Student: The target is an HPt domain-containing protein from Pseudoalteromonas, or possibly one domain of it: MEDMVIDEDALLGMKSLLGEHFNDTLDFCYNEFDRLNQELKQTINNDNESAIRHAHSLKSNATQFGALSLAEMAKNVEHSLNKGNLDEALTYAALLQTFIDKTKKEIDIWRINS

The starting binder is an antibody Fv, numbered sequentially along each chain: VH: QVQLVQSGAEVKKPGASVKVSCKASGYSLTLVINHWVRQAPGQGLEWIGEFDLNEDYINYNEKFKSKATMTVDTSTNTAYMELSSLRSEDTAVYYCASFVQVAPWVLRAYWGQGTLVTVSS VL: DIQMTQSPSSLSASVGDRVTITCSASSSVDYLYWYQQKPGKAPKLLIYDASRLQSGVPSRFSGSGSGTDYTFTISSLQPEDIATYYCQQYSDGRYTFGQGTKVEIK

Backbone model:
């Protein structure tokens, strides 16, 4: 699997739940992906508790909107930080923006075709 | 459509237990954070707790940690709250709610109709 | 725990009046919400993030504030706005409701 894994059933579920507010909410979520990654990068070397919270929120939001590959990467960062393995956490965190960008693209393709 | 339907009113004696159900239709409970809130007659709203199924995260108001147990059955898409060791002070309408969250923001909330639990001798 | 104090506890106003409700926190809160509860009904979320209207909520409703002091306003009271209004805060894993403000028509 070379592309981001997207749970289209989760996306359809959120669309059904949110109705006309789905696209605005998804756009809000996209912005939160970027913001949380920036907060994570700013804290990962000097505020472990905050970095864990940011990785956790990123994982949670990604899961909710069916962004399974992104959620897994955020989980790896969170897990590494909880175990005190900063080098491992930095390795995973370095991939997050790429995963975010690809996730937005894959979900946007789904939005256009839906 | 999107709907939360709670079980019917209950009358219990002090010391008993009650289990309130909250069935979601039109969406999966895995998409939301489940909340429980109560309202004693003529009183304000009181938060009991939240249950995020995806995170396996349960967070109780300290007041209710030994009183309430929240669970979710994904096969029936139903949330439950069990109240133990009932006292007359537990007489209230109990609401379930589904919060749509983009952490940390609650952006929308859907509520059940409420379940009256009456505790009397 | 953060205490939320609403003011006033109740009010009576005429159709068309501007209604203002305040919510004061015992310490700074991270997230502030406003709910409407009509008699016999479940609460309804009107405002999130202190000032952002839930979709479908009439524009006569508004909210403002930050830190410890928050304000909820109905710019022109309508008969269907008879309800009890609650603020709710979230900080550090804790949700707290204010005690509520009952709004009635004269």
């Amino acid at each position: 699997m070379e592309d981001m894994v997207i749970d289209e059933d989760a996306l359809l579920g959120m669309k059904s739940l949110l109705g006309e507010h789905f696209n605005d909410t998804l756009d809000f979520c996209y912005n939160e992906f970027d913001r949380l990654n920036q907060e994570l990068k700013q804290t990962i070397n000097n505020d472990n508790e905050s970095a864990i919270r940011h990785a956790h929120s990123l994982k949670s939001n990604a899961t909710q909107f069916g962004a399974l590959s992104l959620a897994e990467m955020a989980k790896n960062v969170e897990h590494s930080l909880n175990k005190g393995n900063l080098d491992e956490a930095l390795t995973y965190a370095a991939l997050l923006q790429t995963f975010i960008d690809k996730t937005k693209k894959e979900i946007d393709i789904w939005r256009i075709n839906s | 459509q999107v709907q939360l339907v709670q079980s019917g009113a209950e009358v219990k004696k002090p010391g008993a237990s009650v289990k309130v159900s909250c069935k979601a239709s039109g969406y999966s409970l895995t998409l939301v954070i489940n909340h429980w809130v109560r309202q004693a007659p003529g009183q304000g709203l009181e938060w009991i707790g939240e249950f995020d199924l995806n995170e396996d995260y349960i967070n109780y108001n300290e007041k209710f940690k030994s009183k309430a147990t929240m669970t979710v059955d994904t096969s029936t898409n139903t949330a439950y709250m069990e109240l133990s060791s009932l006292r007359s002070e537990d007489t209230a309408v109990y609401y379930c709610a589904s919060f749509v969250q983009v952490a940390p923001w609650v952006l929308r909330a859907y509520w059940g109709q409420g379940t009256l639990v009456t505790v009397s001798s | 725990d953060i205490q939320m104090t609403q003011s006033p506890s109740s009010l009576s106003a005429s159709v068309g009046d501007r209604v203002t409700i305040t919510c004061s926190a015992s310490s700074s809160v991270d997230y502030l919400y406003w709910y409407q509860q009509k008699p016999g009904k479940a609460p309804k979320l009107l405002i999130y993030d202190a000032s952002r209207l839930q979709s479908g909520v009439p524009s006569r409703f508004s909210g403002s504030g930050s830190g410890t002091d928050y304000t909820f306003t109905i710019s022109s009271l309508q008969p269907e706005d008879i309800a009890t209004y609650y603020c709710q805060q979230y900080s550090d894993g804790r949700y707290t409701f204010g005690q509520g403000t009952k709004v009635e028509i004269k």

Where do they meet?

Tutor: On a mostly helical surface that includes target Met14, Leu17, Leu18, His21, Phe28, Gln64 and Phe65. Heavy-chain loops supply most of the contacts. All structures and binding effects here come from calculation, not experiment.

Student: What does light-chain S55G do? The serine hydrogen-bonds to target His21.

Tutor: Predicted binding is essentially unchanged. Glycine only grazes His21, so that bond seems dispensable. The starting design remains the baseline.

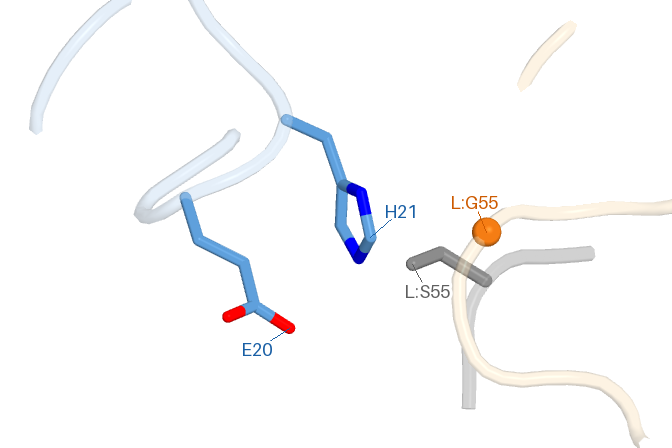
Light-chain S55G beside target Glu20 and His21, with the old side chain gray, the new one orange and target residues blue. Only one of the repeated predictions is pictured each time, with dashes for its possible hydrogen bonds; the text goes by what most predictions agree on, which may be fewer bonds.

Student: And heavy-chain D52L + V102L? Asp52 has no stable target contact, while Val102, in CDR-H3, packs against target Phe28, Cys29, Glu32 and Phe65.

Tutor: That brings a large predicted loss, and the binder cannot be placed reliably. Leucine may crowd position 102, but either mutation could be responsible.

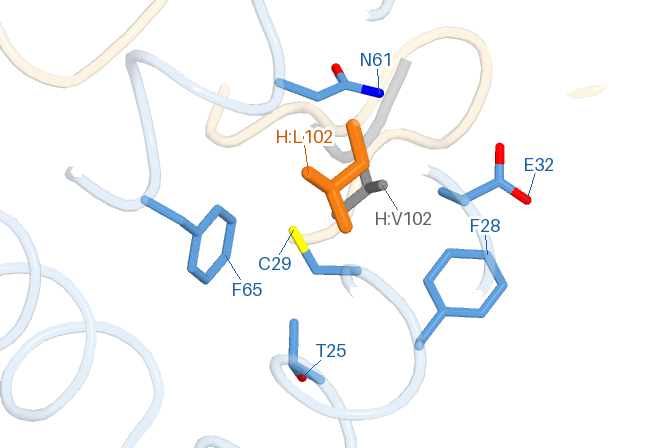
Heavy-chain V102L among target Thr25, Phe28, Cys29, Glu32, Asn61 and Phe65.

Student: What about heavy-chain L31I + E55D? Leu31, in CDR-H1, touches target Gly13 and Met14. Glu55, in CDR-H2, forms a salt bridge with target Lys59 and a hydrogen bond with Ser60.

Tutor: The predicted loss is large. Ile31 adds contacts with target Ala10 and Gln64, while Asp55 keeps the salt bridge but loses Ser60. Aspartate's shorter reach may matter, though the two effects cannot be separated.

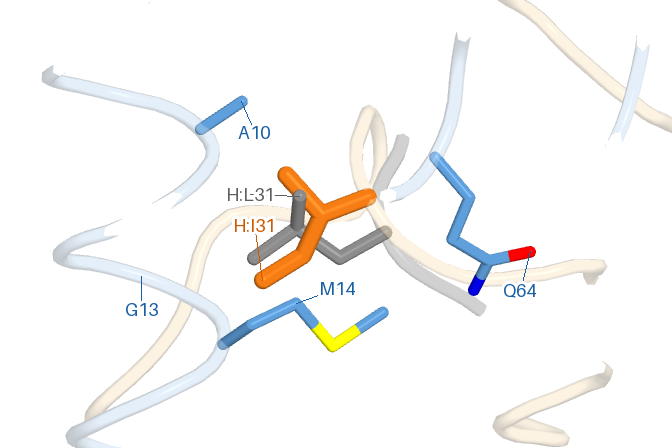
Heavy-chain L31I with target Ala10, Gly13, Met14 and Gln64.

Student: Heavy-chain Val106, in CDR-H3, makes no lasting target contact. How does V106L fare?

Tutor: It gives a predicted gain and becomes the baseline. Leucine packs against target His21, probably because its extra carbon bridges a gap. Other contacts rearrange too: heavy-chain Leu31 reaches target Gln64, and Val102 leaves target Phe28 and Cys29.

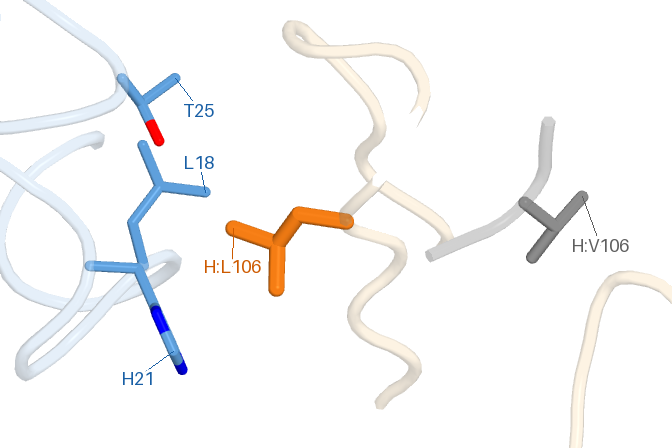
Heavy-chain V106L near target Leu18, His21 and Thr25, with the old binder overlaid on the new pose.

Student: Light-chain Arg94, in CDR-L3, also lacks a stable contact. What happens with R94T?

Tutor: Neither gain nor loss is predicted. Threonine stays clear of the target too, so the charge here seems unimportant. The baseline keeps arginine.

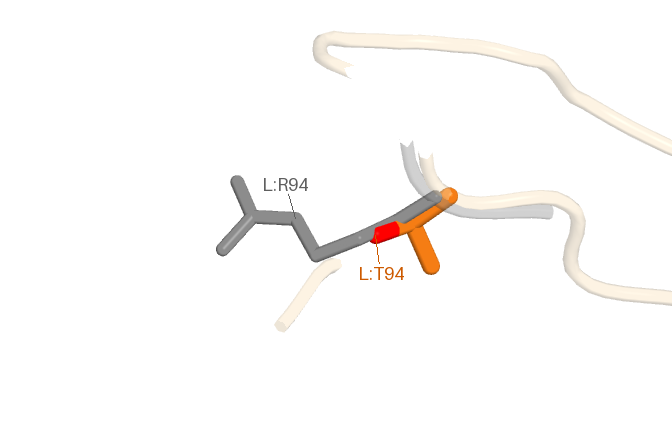
Light-chain R94T, with no target residue near enough to draw.

Student: Heavy-chain Leu106 now rests on target His21. What does L106F do?

Tutor: It produces a large predicted loss. Phenylalanine holds no stable contact with the target. Valine seems too short here, and a rigid ring perhaps too bulky to settle where leucine does.

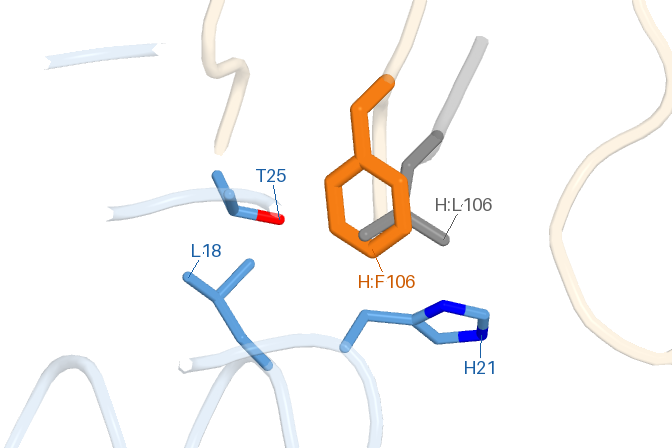
Heavy-chain L106F near target Leu18, His21 and Thr25.

Student: And heavy-chain V102Y? In the baseline, that valine touches target Thr25 and Phe65.

Tutor: The prediction is a loss. Tyrosine touches the same residues, so the contacts alone don't explain it. Space may be tight for a large ring.

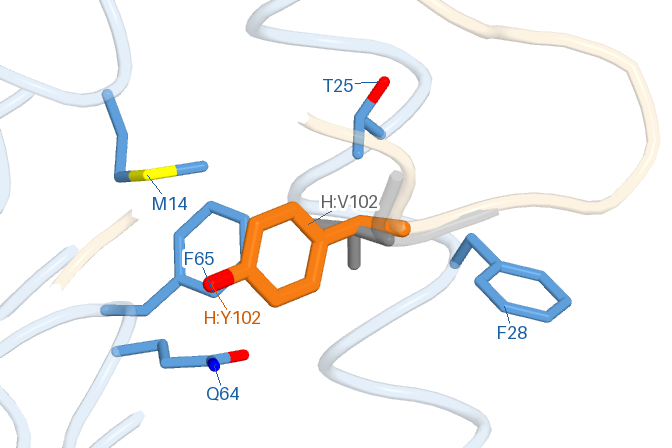
Heavy-chain V102Y among target Met14, Thr25, Phe28, Gln64 and Phe65.

Student: What about heavy-chain P104T + Y110L, both in CDR-H3? Pro104 lies against target Phe28. Tyr110 packs against target Leu17 and hydrogen-bonds to its backbone.

Tutor: Together they give a predicted loss. Thr104 lets go of Phe28, and Leu110, lacking a hydroxyl for the hydrogen bond, merely brushes Leu17. Removing proline may also loosen the loop. Either mutation could account for it.

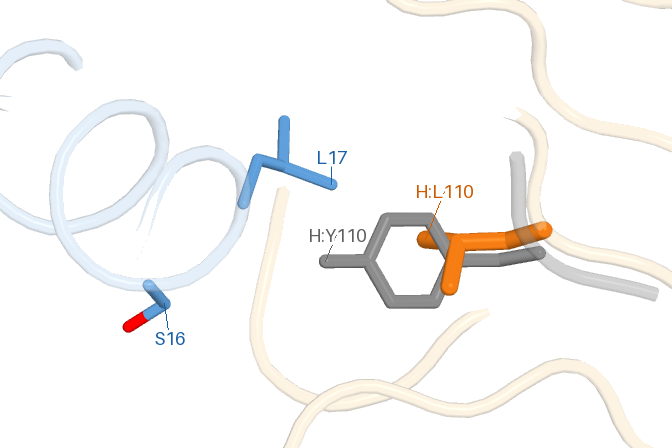
Heavy-chain Y110L beside target Ser16 and Leu17.

Student: How does heavy-chain V102A + light-chain D92N fare? Val102 touches target Thr25 and Phe65, and Asp92 has no regular target partner.

Tutor: This candidate shows a predicted gain, and both mutations enter the baseline. Ala102 keeps only Phe65, heavy-chain Val100 regains contact with target Leu17, and Asn92 stays off the target. A smaller residue may let CDR-H3 settle better, but removing a negative charge could also help with this acidic target. Neither mutation is tested alone.

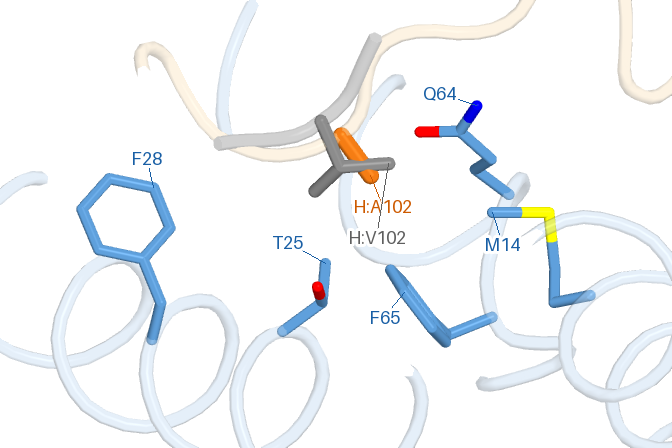
Heavy-chain V102A among target Met14, Thr25, Phe28, Gln64 and Phe65.

Student: Heavy-chain Trp105 packs against target Phe28. What comes of W105V?

Tutor: A large predicted loss. Valine hardly reaches Phe28, the pose moves, and heavy-chain Val2 and Tyr27 lose contacts with target Ser16 and Gly13, respectively. The broad indole ring probably helps hold the binder's orientation.

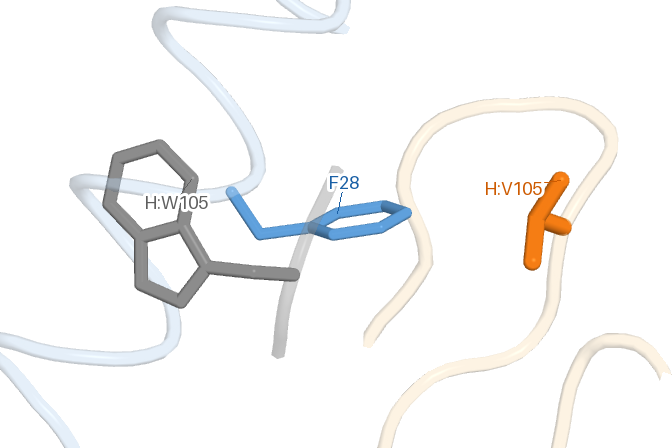
Heavy-chain W105V beside target Phe28, with the old binder overlaid on the new pose.

Student: And heavy-chain L31E? Leu31 now touches target Ala10, Gly13, Met14, Leu17 and Gln64, with a backbone hydrogen bond to Gln64.

Tutor: Here a loss is predicted. Glutamate keeps Ala10, Gly13 and Met14 but gives up Leu17 and Gln64. This largely nonpolar patch probably offers little to compensate for shielding a charge from water.

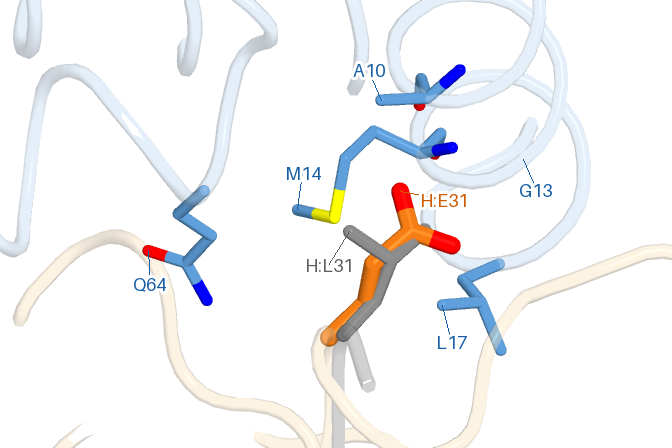
Heavy-chain L31E against target Ala10, Gly13, Met14, Leu17 and Gln64.

Student: Heavy-chain Arg108, in CDR-H3, hydrogen-bonds to the backbone of target Leu17 and Leu18. What does R108I do?

Tutor: The result is a large predicted loss, with no trustworthy pose to inspect. Arginine probably caps backbone carbonyls exposed at the end of that helix, which isoleucine's side chain cannot do.

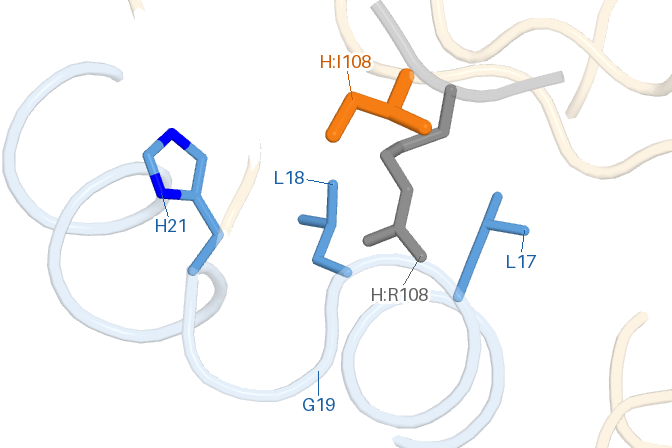
Heavy-chain R108I near target Leu17, Leu18, Gly19 and His21.

Student: What about heavy-chain R108I + light-chain Q54E? The baseline's Arg108 makes those backbone bonds, and Gln54, in CDR-L2, has no persistent target contact.

Tutor: Again the predicted loss is large. Ile108 packs against target Leu18 without the hydrogen bonds, and Glu54 finds no partner. Since R108I alone also fares badly, losing arginine is the likely cause.

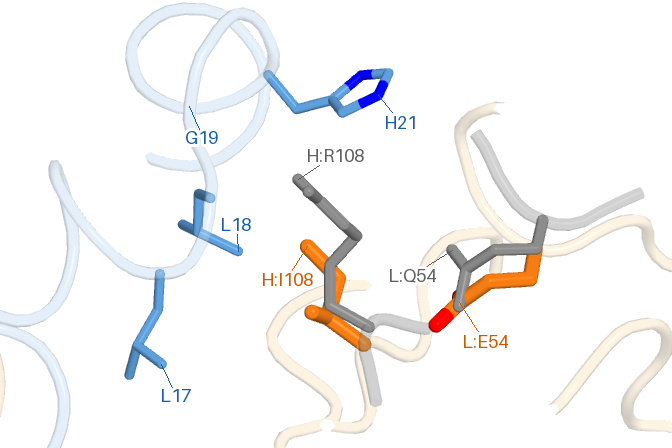
Heavy-chain R108I + light-chain Q54E, with target Leu17, Leu18, Gly19 and His21.

Student: Heavy-chain Val32, in CDR-H1, leans on target Leu17. How does V32T compare?

Tutor: Predicted binding holds level. Threonine keeps the contact, presumably because its shape resembles valine's. The baseline retains valine.

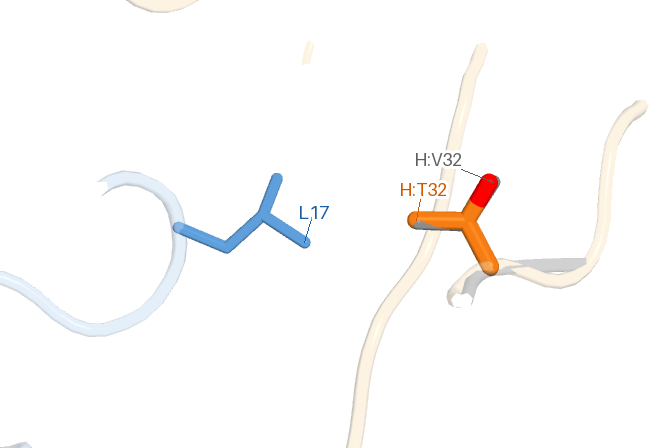
Heavy-chain V32T beside target Leu17.

Student: And heavy-chain L31Y, replacing the leucine that spans target Ala10, Gly13, Met14, Leu17 and Gln64?

Tutor: It comes out as a predicted loss. Tyrosine touches target Ala10, Thr63 and Gln64 but leaves Gly13, Met14 and Leu17, and heavy-chain Val32 also loses Leu17. The ring seems too large for leucine's niche.

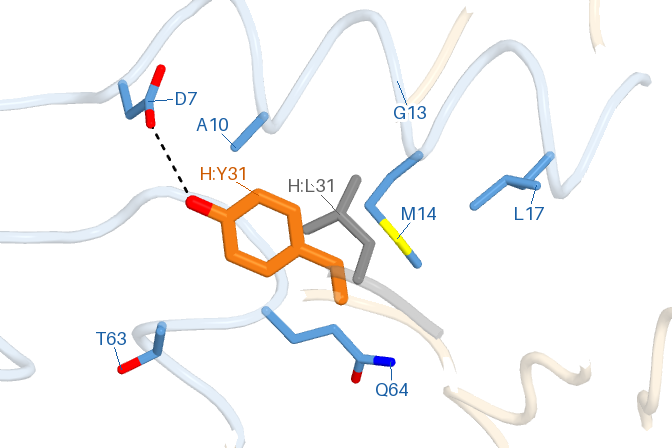
Heavy-chain L31Y near target Asp7, Ala10, Gly13, Met14, Leu17, Thr63 and Gln64.

Student: Which candidate is best overall?

Tutor: The one carrying heavy-chain V102A + V106L and light-chain D92N. It shows a large predicted gain over the start, with a confidently modelled interface: VH: QVQLVQSGAEVKKPGASVKVSCKASGYSLTLVINHWVRQAPGQGLEWIGEFDLNEDYINYNEKFKSKATMTVDTSTNTAYMELSSLRSEDTAVYYCASFVQAAPWLLRAYWGQGTLVTVSS VL: DIQMTQSPSSLSASVGDRVTITCSASSSVDYLYWYQQKPGKAPKLLIYDASRLQSGVPSRFSGSGSGTDYTFTISSLQPEDIATYYCQQYSNGRYTFGQGTKVEIK

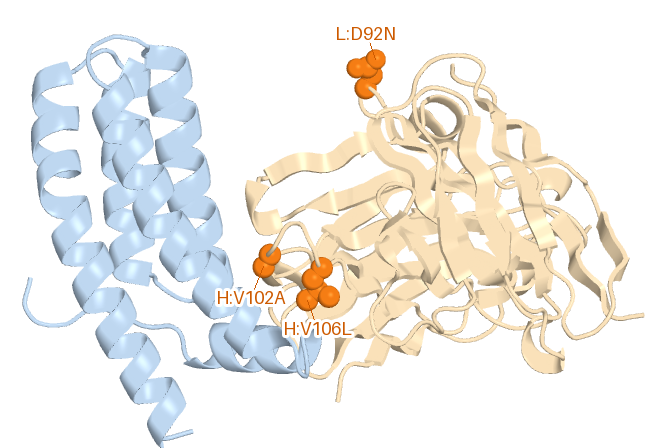
The final complex, with the target pale blue, the binder pale orange and side chains that differ from the start as orange spheres.

Student: So what does this target want from a binder?

Tutor: The predictions favor well-fitted nonpolar side chains alongside hydrogen bonds to the target's backbone. On the heavy chain, that means leucine at 31 against target Met14 and Leu17, tryptophan at 105 against target Phe28, leucine at 106 against target His21, and arginine at 108 for the backbone of target Leu17 and Leu18.

Less certainly, since the evidence comes from paired mutations, they favor heavy-chain Glu55, Pro104, Tyr110 and a small residue at 102, with light-chain Asn92. Heavy-chain 32 tolerates threonine, and light-chain 55 and 94 accept the mutations tried.

On the heavy chain, the predictions argue against aromatic rings at 31, 102 or 106, a negative charge at 31, shrinking Trp105, or trading Arg108's hydrogen bonds for nonpolar contact.